Researcher: The target is the acyl carrier protein of Tsukamurella tyrosinosolvens: MGSRRTQLEPVDPTHSNRKGGGMSASPNAQFLEKEIIRHLADHLDETSSVTPASRFTDLGLDSLAAVQIGIKLKNERGIAFTVDTVEGDPPISEIARRLADQGAES

The starting design is a 77-residue minibinder: SEEEAIKEVLAAFEEMAAEEAAEAAEEGGLTPEERAKKYEELKIKLDKMSEKKRKTVVDFLENGGSARELVKAVLRM

Structure prediction before any mutation:
């Protein structure tokens, strides 16, 4: 009676591998994501882990933190990162996509 | 200075409110009572800001940042 279990479990019609990683983002969005994460980590005391899934509220940051990051991004890259950019408390990956969609500042 | 930065932010609110009133030909803007409430809220938040946050405001303005952006940021704190 040693019947093995019936192996039918993992049948995901949408086992799509990319649920929102930096790998599916454009090169510009990937660059912006890394830059935003770097500035946020520097802004924090490095006791917090900042990832593409992080949100400003998760990090204990408010709208003025967005102003601080925006100053640096504008000065370094001319990026128009504003308080409106973080509206709705999106994850950093979405922030980067919004900035990329605003048009590359070429 | 911090005092000059605070004045600049308050002045930006007044400019935004005036523009809103001029554009609100269709009764879509804030009422005078709502504006007064938001102005008082802005003043209270500016007064309560920590020294670190005040430095952020000054640095932003010195780097050519918009005082209108700061109005939004402070009210959303």

Where do they meet?

Modeller: Binder helices 3 and 4 cover the target's helical L64, V67 and I71 and reach across to its V83. Binder A73 sits against target S63, while binder K53 and K72 form salt bridges with target D62 and D84. All structures and binding effects here are computed, not measured.

Researcher: What does the binder substitution E26G do?

Modeller: It is predicted to stabilize the complex and becomes the current lead. Neither residue at this loop position keeps any contact with the target, so the contacts don't explain the gain.

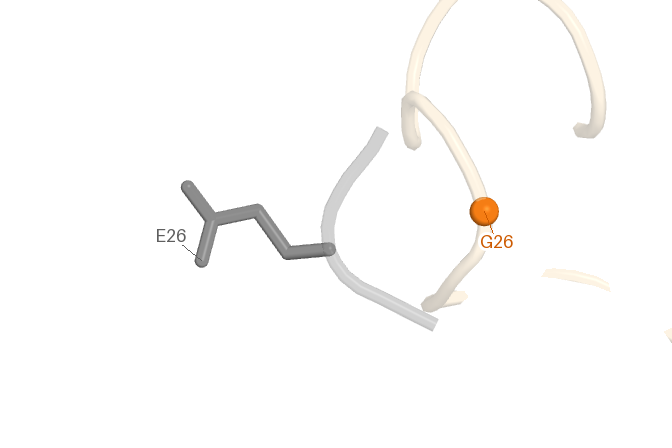
E26G, with the old side chain gray and the new residue orange; target residues, otherwise blue, are too distant to appear. Dashes in these pictures mark polar contacts in a single prediction; the text follows the consensus of the predictions, so the two can differ.

Researcher: How about V57E with F60L?

Modeller: The modelled interaction gets much weaker, with no reliable pose. In the lead's helix 3, V57 rests on target L64, and F60 on target V67 and I71. A charge beside leucine may be costly, but neither substitution is isolated.

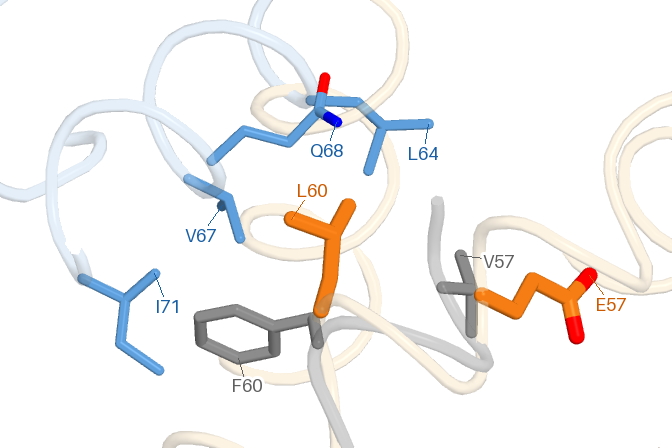
V57E and F60L overlaid on the earlier pose, with target L64, V67, Q68 and I71.

Researcher: And E69R, A73E and R76A in helix 4?

Modeller: That candidate underperforms badly in silico and cannot be placed confidently. The original residues all make hydrogen bonds: E69 and R76 to the target's V83 backbone, and A73, through its own backbone, to target S63. Any of the changes could be responsible.

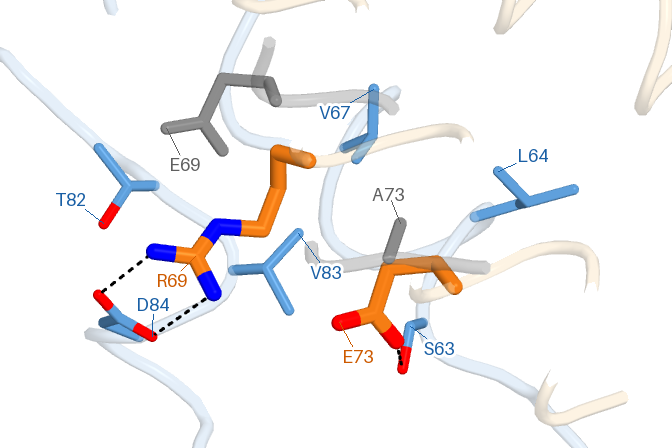
A73E and E69R near target S63, T82, V83 and D84.

Researcher: What about G65A alone?

Modeller: It is computed to be highly unfavorable, leaving no dependable pose. This loop glycine only grazes target I71; perhaps an added methyl fits poorly among its present neighbours.

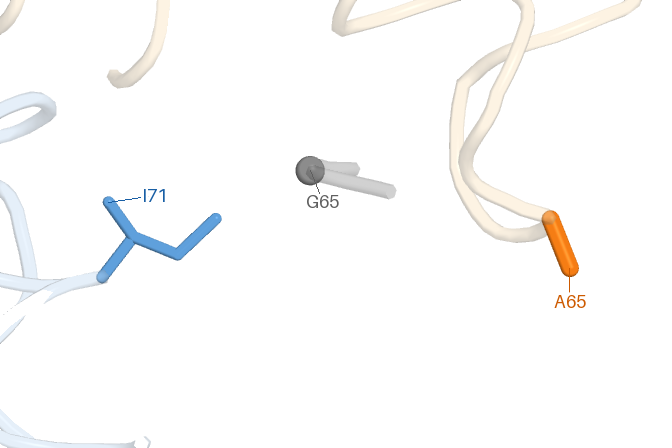
G65A overlaid on the earlier pose, beside target I71.

Researcher: V57A together with A73M?

Modeller: This is expected to be a far weaker binder, and its placement is uncertain. Shrinking V57 could cost packing against target L64, while methionine may crowd target S63.

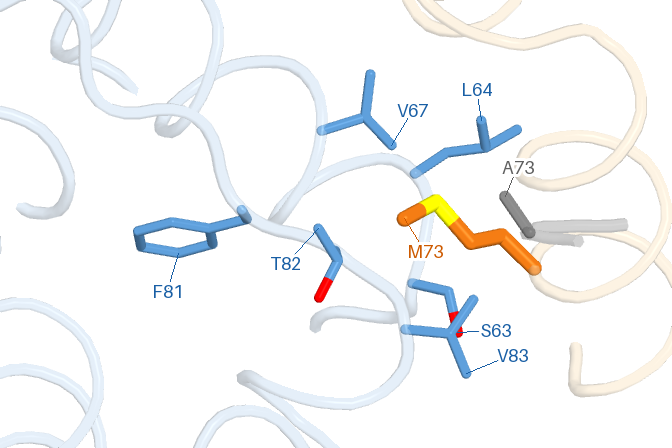
A73M among target S63, L64, V67 and V83.

Researcher: What happens with K53R and A67P?

Modeller: The pair outperforms the current lead in silico and is carried forward. Arginine in helix 3 keeps lysine's salt bridge to target D62 and its contact with L64. Position 67 makes no lasting target contact either way. Proline might steady the start of helix 4, but the credit can't be assigned.

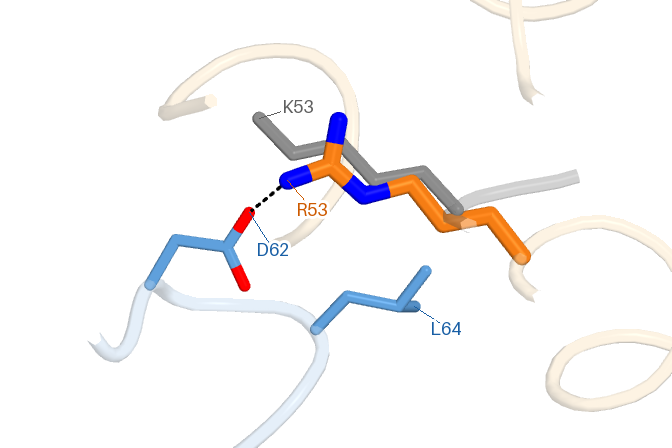
K53R beside target D62 and L64.

Researcher: And F60L with M77L?

Modeller: They are predicted to destabilize the complex greatly, and no convincing pose emerges. F60 covered target V67 and I71, and the terminal M77 lay against target L64. Staying hydrophobic is apparently not enough here.

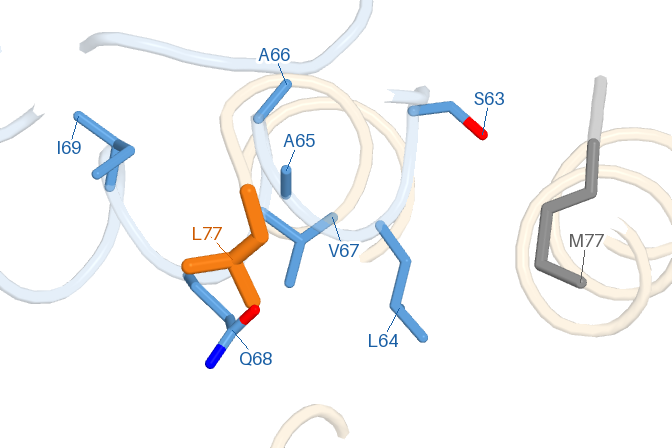
M77L overlaid on the earlier pose, near target S63, L64 and V67.

Researcher: How do R53V, F60N and N63G fare?

Modeller: The modelled interaction weakens sharply, with no trustworthy arrangement. Valine cannot pair with target D62, asparagine replaces a ring on the hydrophobic patch, and glycine may loosen helix 3 where N63 brushed target I71 and N75. Their shares are unknown.

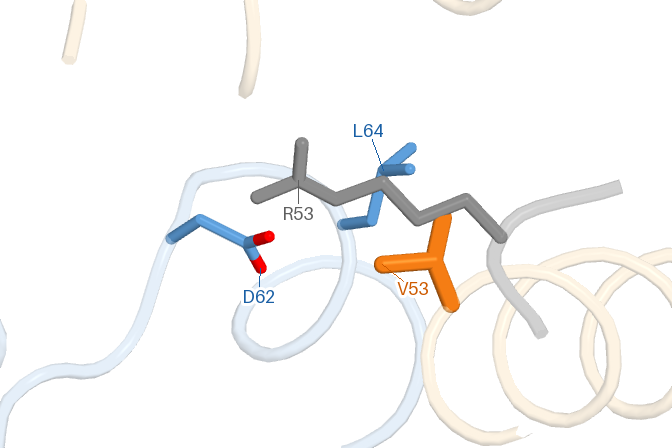
R53V beside target D62 and L64.

Researcher: What does G65A do now that the lead has R53 and P67?

Modeller: It again underperforms by a wide margin in silico. Glycine still skimmed target I71, and with alanine the pose is again unresolved.

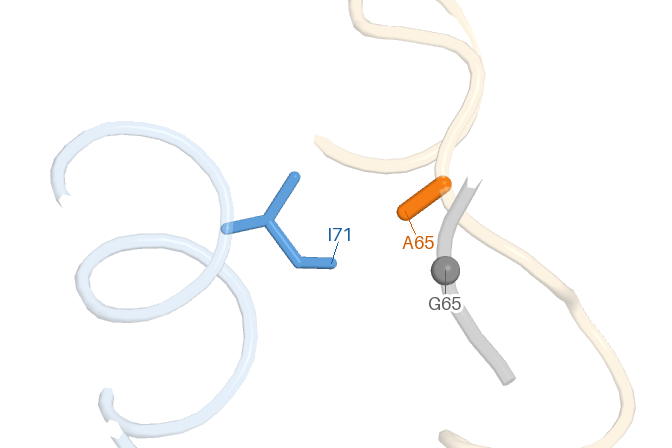
G65A next to target I71.

Researcher: And K55R, F60L and G65A combined?

Modeller: This candidate is expected to be a stronger binder and becomes the current lead. L60 contacts target V67 and Q68, giving up phenylalanine's contact with I71, against which binder A65 now packs. Position 55 stays out of the interface, and binder R76 gains a hydrogen bond to the target's V83 backbone. F60L and G65A previously appeared only in losing candidates, so leucine may make room for the methyl, though a contribution from R55 can't be excluded.

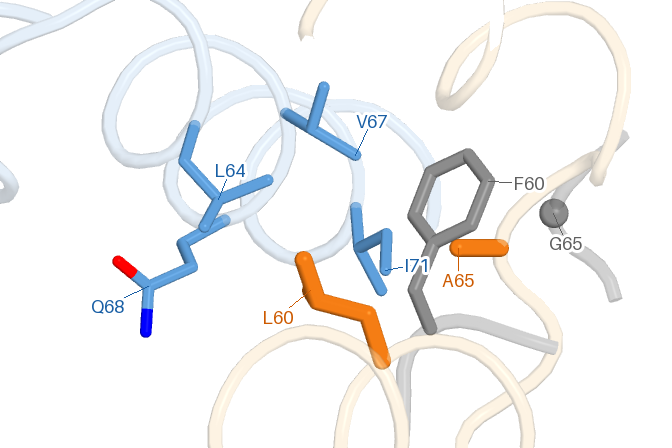
F60L and G65A with target L64, V67, Q68 and I71.

Researcher: What about R53F, A73T and M77E?

Modeller: The set is computed to be very unfavorable and yields no credible pose. It removes the charge facing target D62, puts a branched residue against S63, and brings an acid toward L64. Each is a plausible cost.

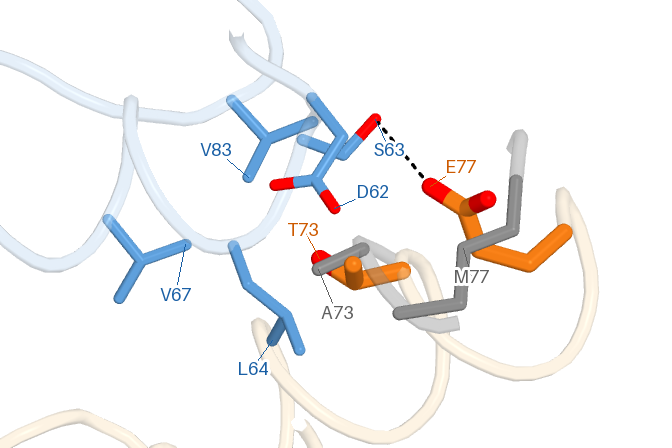
A73T and M77E near target D62, S63 and L64.

Researcher: T56M, L60N and A65Y?

Modeller: Together they are predicted to destabilize the complex severely. M56 in helix 3 keeps target L64 and Q68 and adds the target's A65, while binder Y65 stays on target I71. N60 shifts from target V67 and Q68 to I71, and a polar amide may suit that greasy surface poorly.

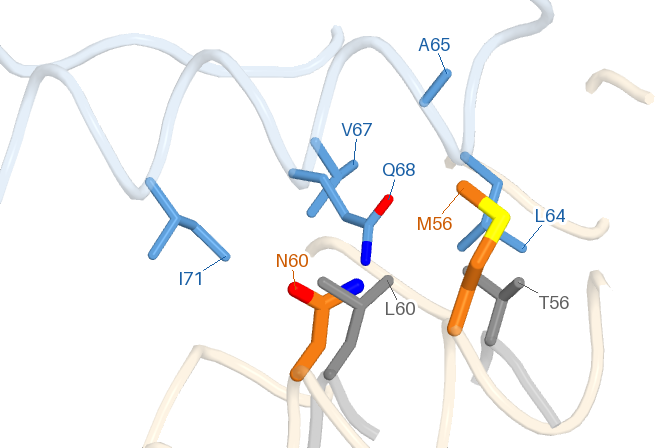
L60N and T56M with target L64, A65, V67, Q68 and I71.

Researcher: What does R53H do by itself?

Modeller: The modelled interaction is essentially unchanged, so the lead keeps arginine. Histidine still touches target L64 and replaces the D62 salt bridge with a hydrogen bond, while binder K72 loses its packing against target V83. A polar partner for D62 may suffice.

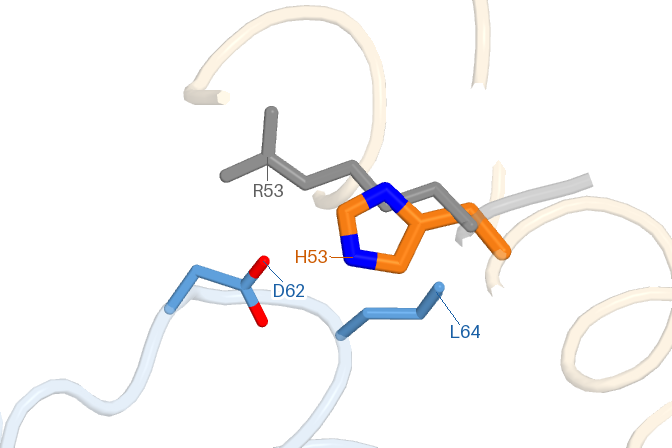
R53H beside target D62 and L64.

Researcher: And A65V, E69H and M77H?

Modeller: A much weaker binder is expected. V65 and H69 keep the earlier contacts and both add target V67, but H77 leaves target L64 and only brushes D62 and S63. Binder A73 also loses its hydrogen bond to S63. Those losses may outweigh the added packing.

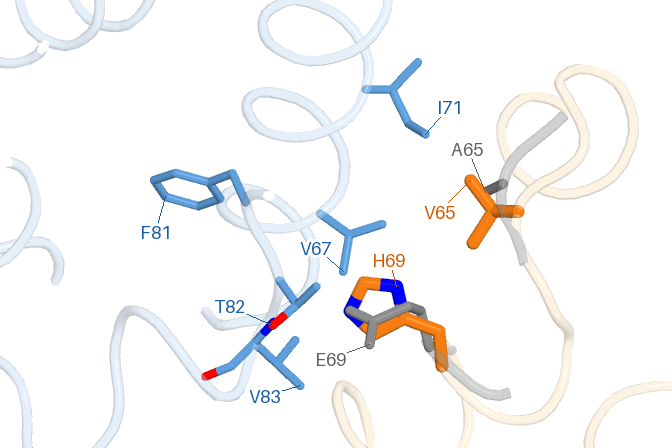
E69H and A65V with target V67, I71, T82 and V83.

Researcher: How about A65Y with R76V?

Modeller: In silico, it underperforms heavily. Tyrosine reaches target V67 as well as I71, but valine scarcely meets target V83, forfeiting arginine's hydrogen bond there and its salt bridges to D84 and E87. Binder E69 also lets go of target T82 and V83. Losing this network seems the likelier cause.

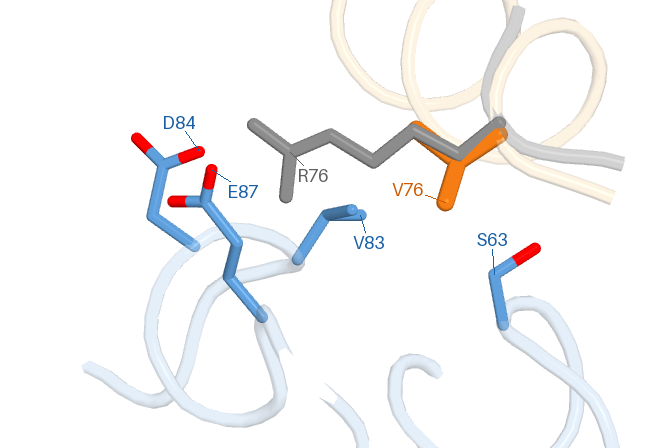
R76V near target S63, V83, D84 and E87.

Researcher: A73I alone?

Modeller: That is computed to be strongly unfavorable, with no settled pose. Alanine nestles against target S63, close enough for a backbone hydrogen bond. A larger side chain probably blocks that approach, consistent with the candidates carrying glutamate, methionine or threonine here.

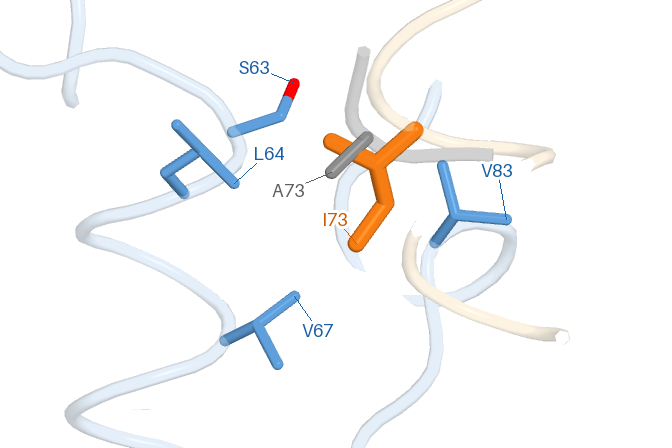
A73I among target S63, L64, V67 and V83.

Researcher: And R53K, L60T and R76Y?

Modeller: The modelled interaction gets weaker, so the lead stands. K53 and T60 preserve their predecessors' contacts, but Y76 only grazes target S63 and V83. Losing arginine's salt bridges and hydrogen bond may explain the decline.

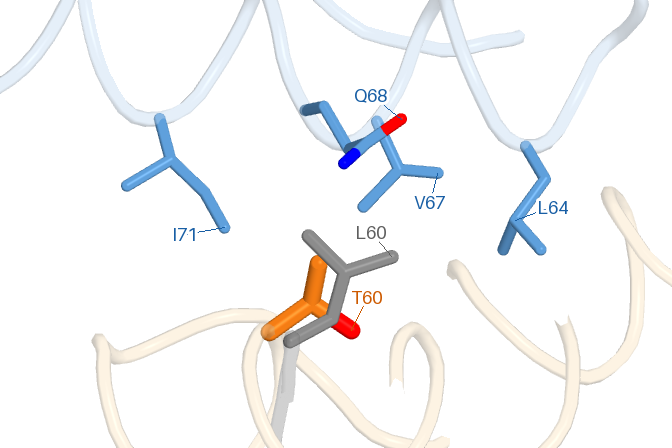
L60T with target L64, V67, Q68 and I71.

Researcher: Which design comes out best overall?

Modeller: The one carrying E26G, K53R, K55R, F60L, G65A and A67P. It has a confidently modelled interface and is expected to be a far stronger binder than the start: SEEEAIKEVLAAFEEMAAEEAAEAAGEGGLTPEERAKKYEELKIKLDKMSEKRRRTVVDLLENGASPRELVKAVLRM

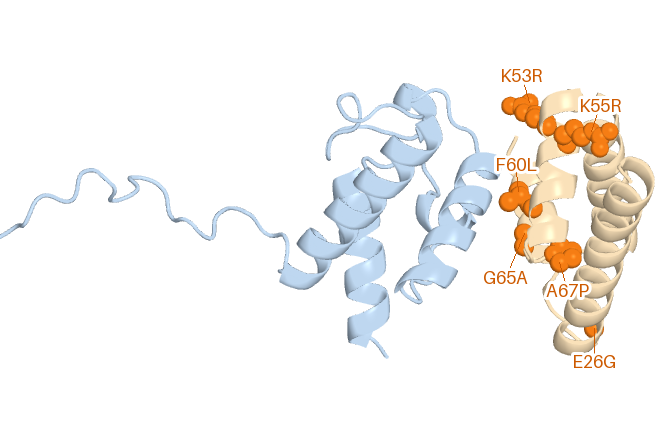
The final complex, with the target pale blue, the binder pale orange and side chains that differ from the start as orange spheres.

Researcher: So what does this target want from a binder?

Modeller: The predictions favor largely nonpolar cover for target L64, V67 and I71, supplied by binder T56, V57, L60, A65, L70 and M77. Positions 60 and 65 seem best chosen together, since leucine and alanine came out ahead only in combination, alongside R55. Binder position 73 favors a small alanine against target S63.

Around that core, they favor a salt-bridge or hydrogen-bond partner at binder 53 for target D62, binder E69 against the target's V83 backbone, and binder K72 and R76 facing target D84, with R76 also reaching E87. Avoid bulk at 73. Candidates with polar replacements at 57, 60 or 77, or without arginine at 76, are also predicted to bind more weakly, though those changes always came with others.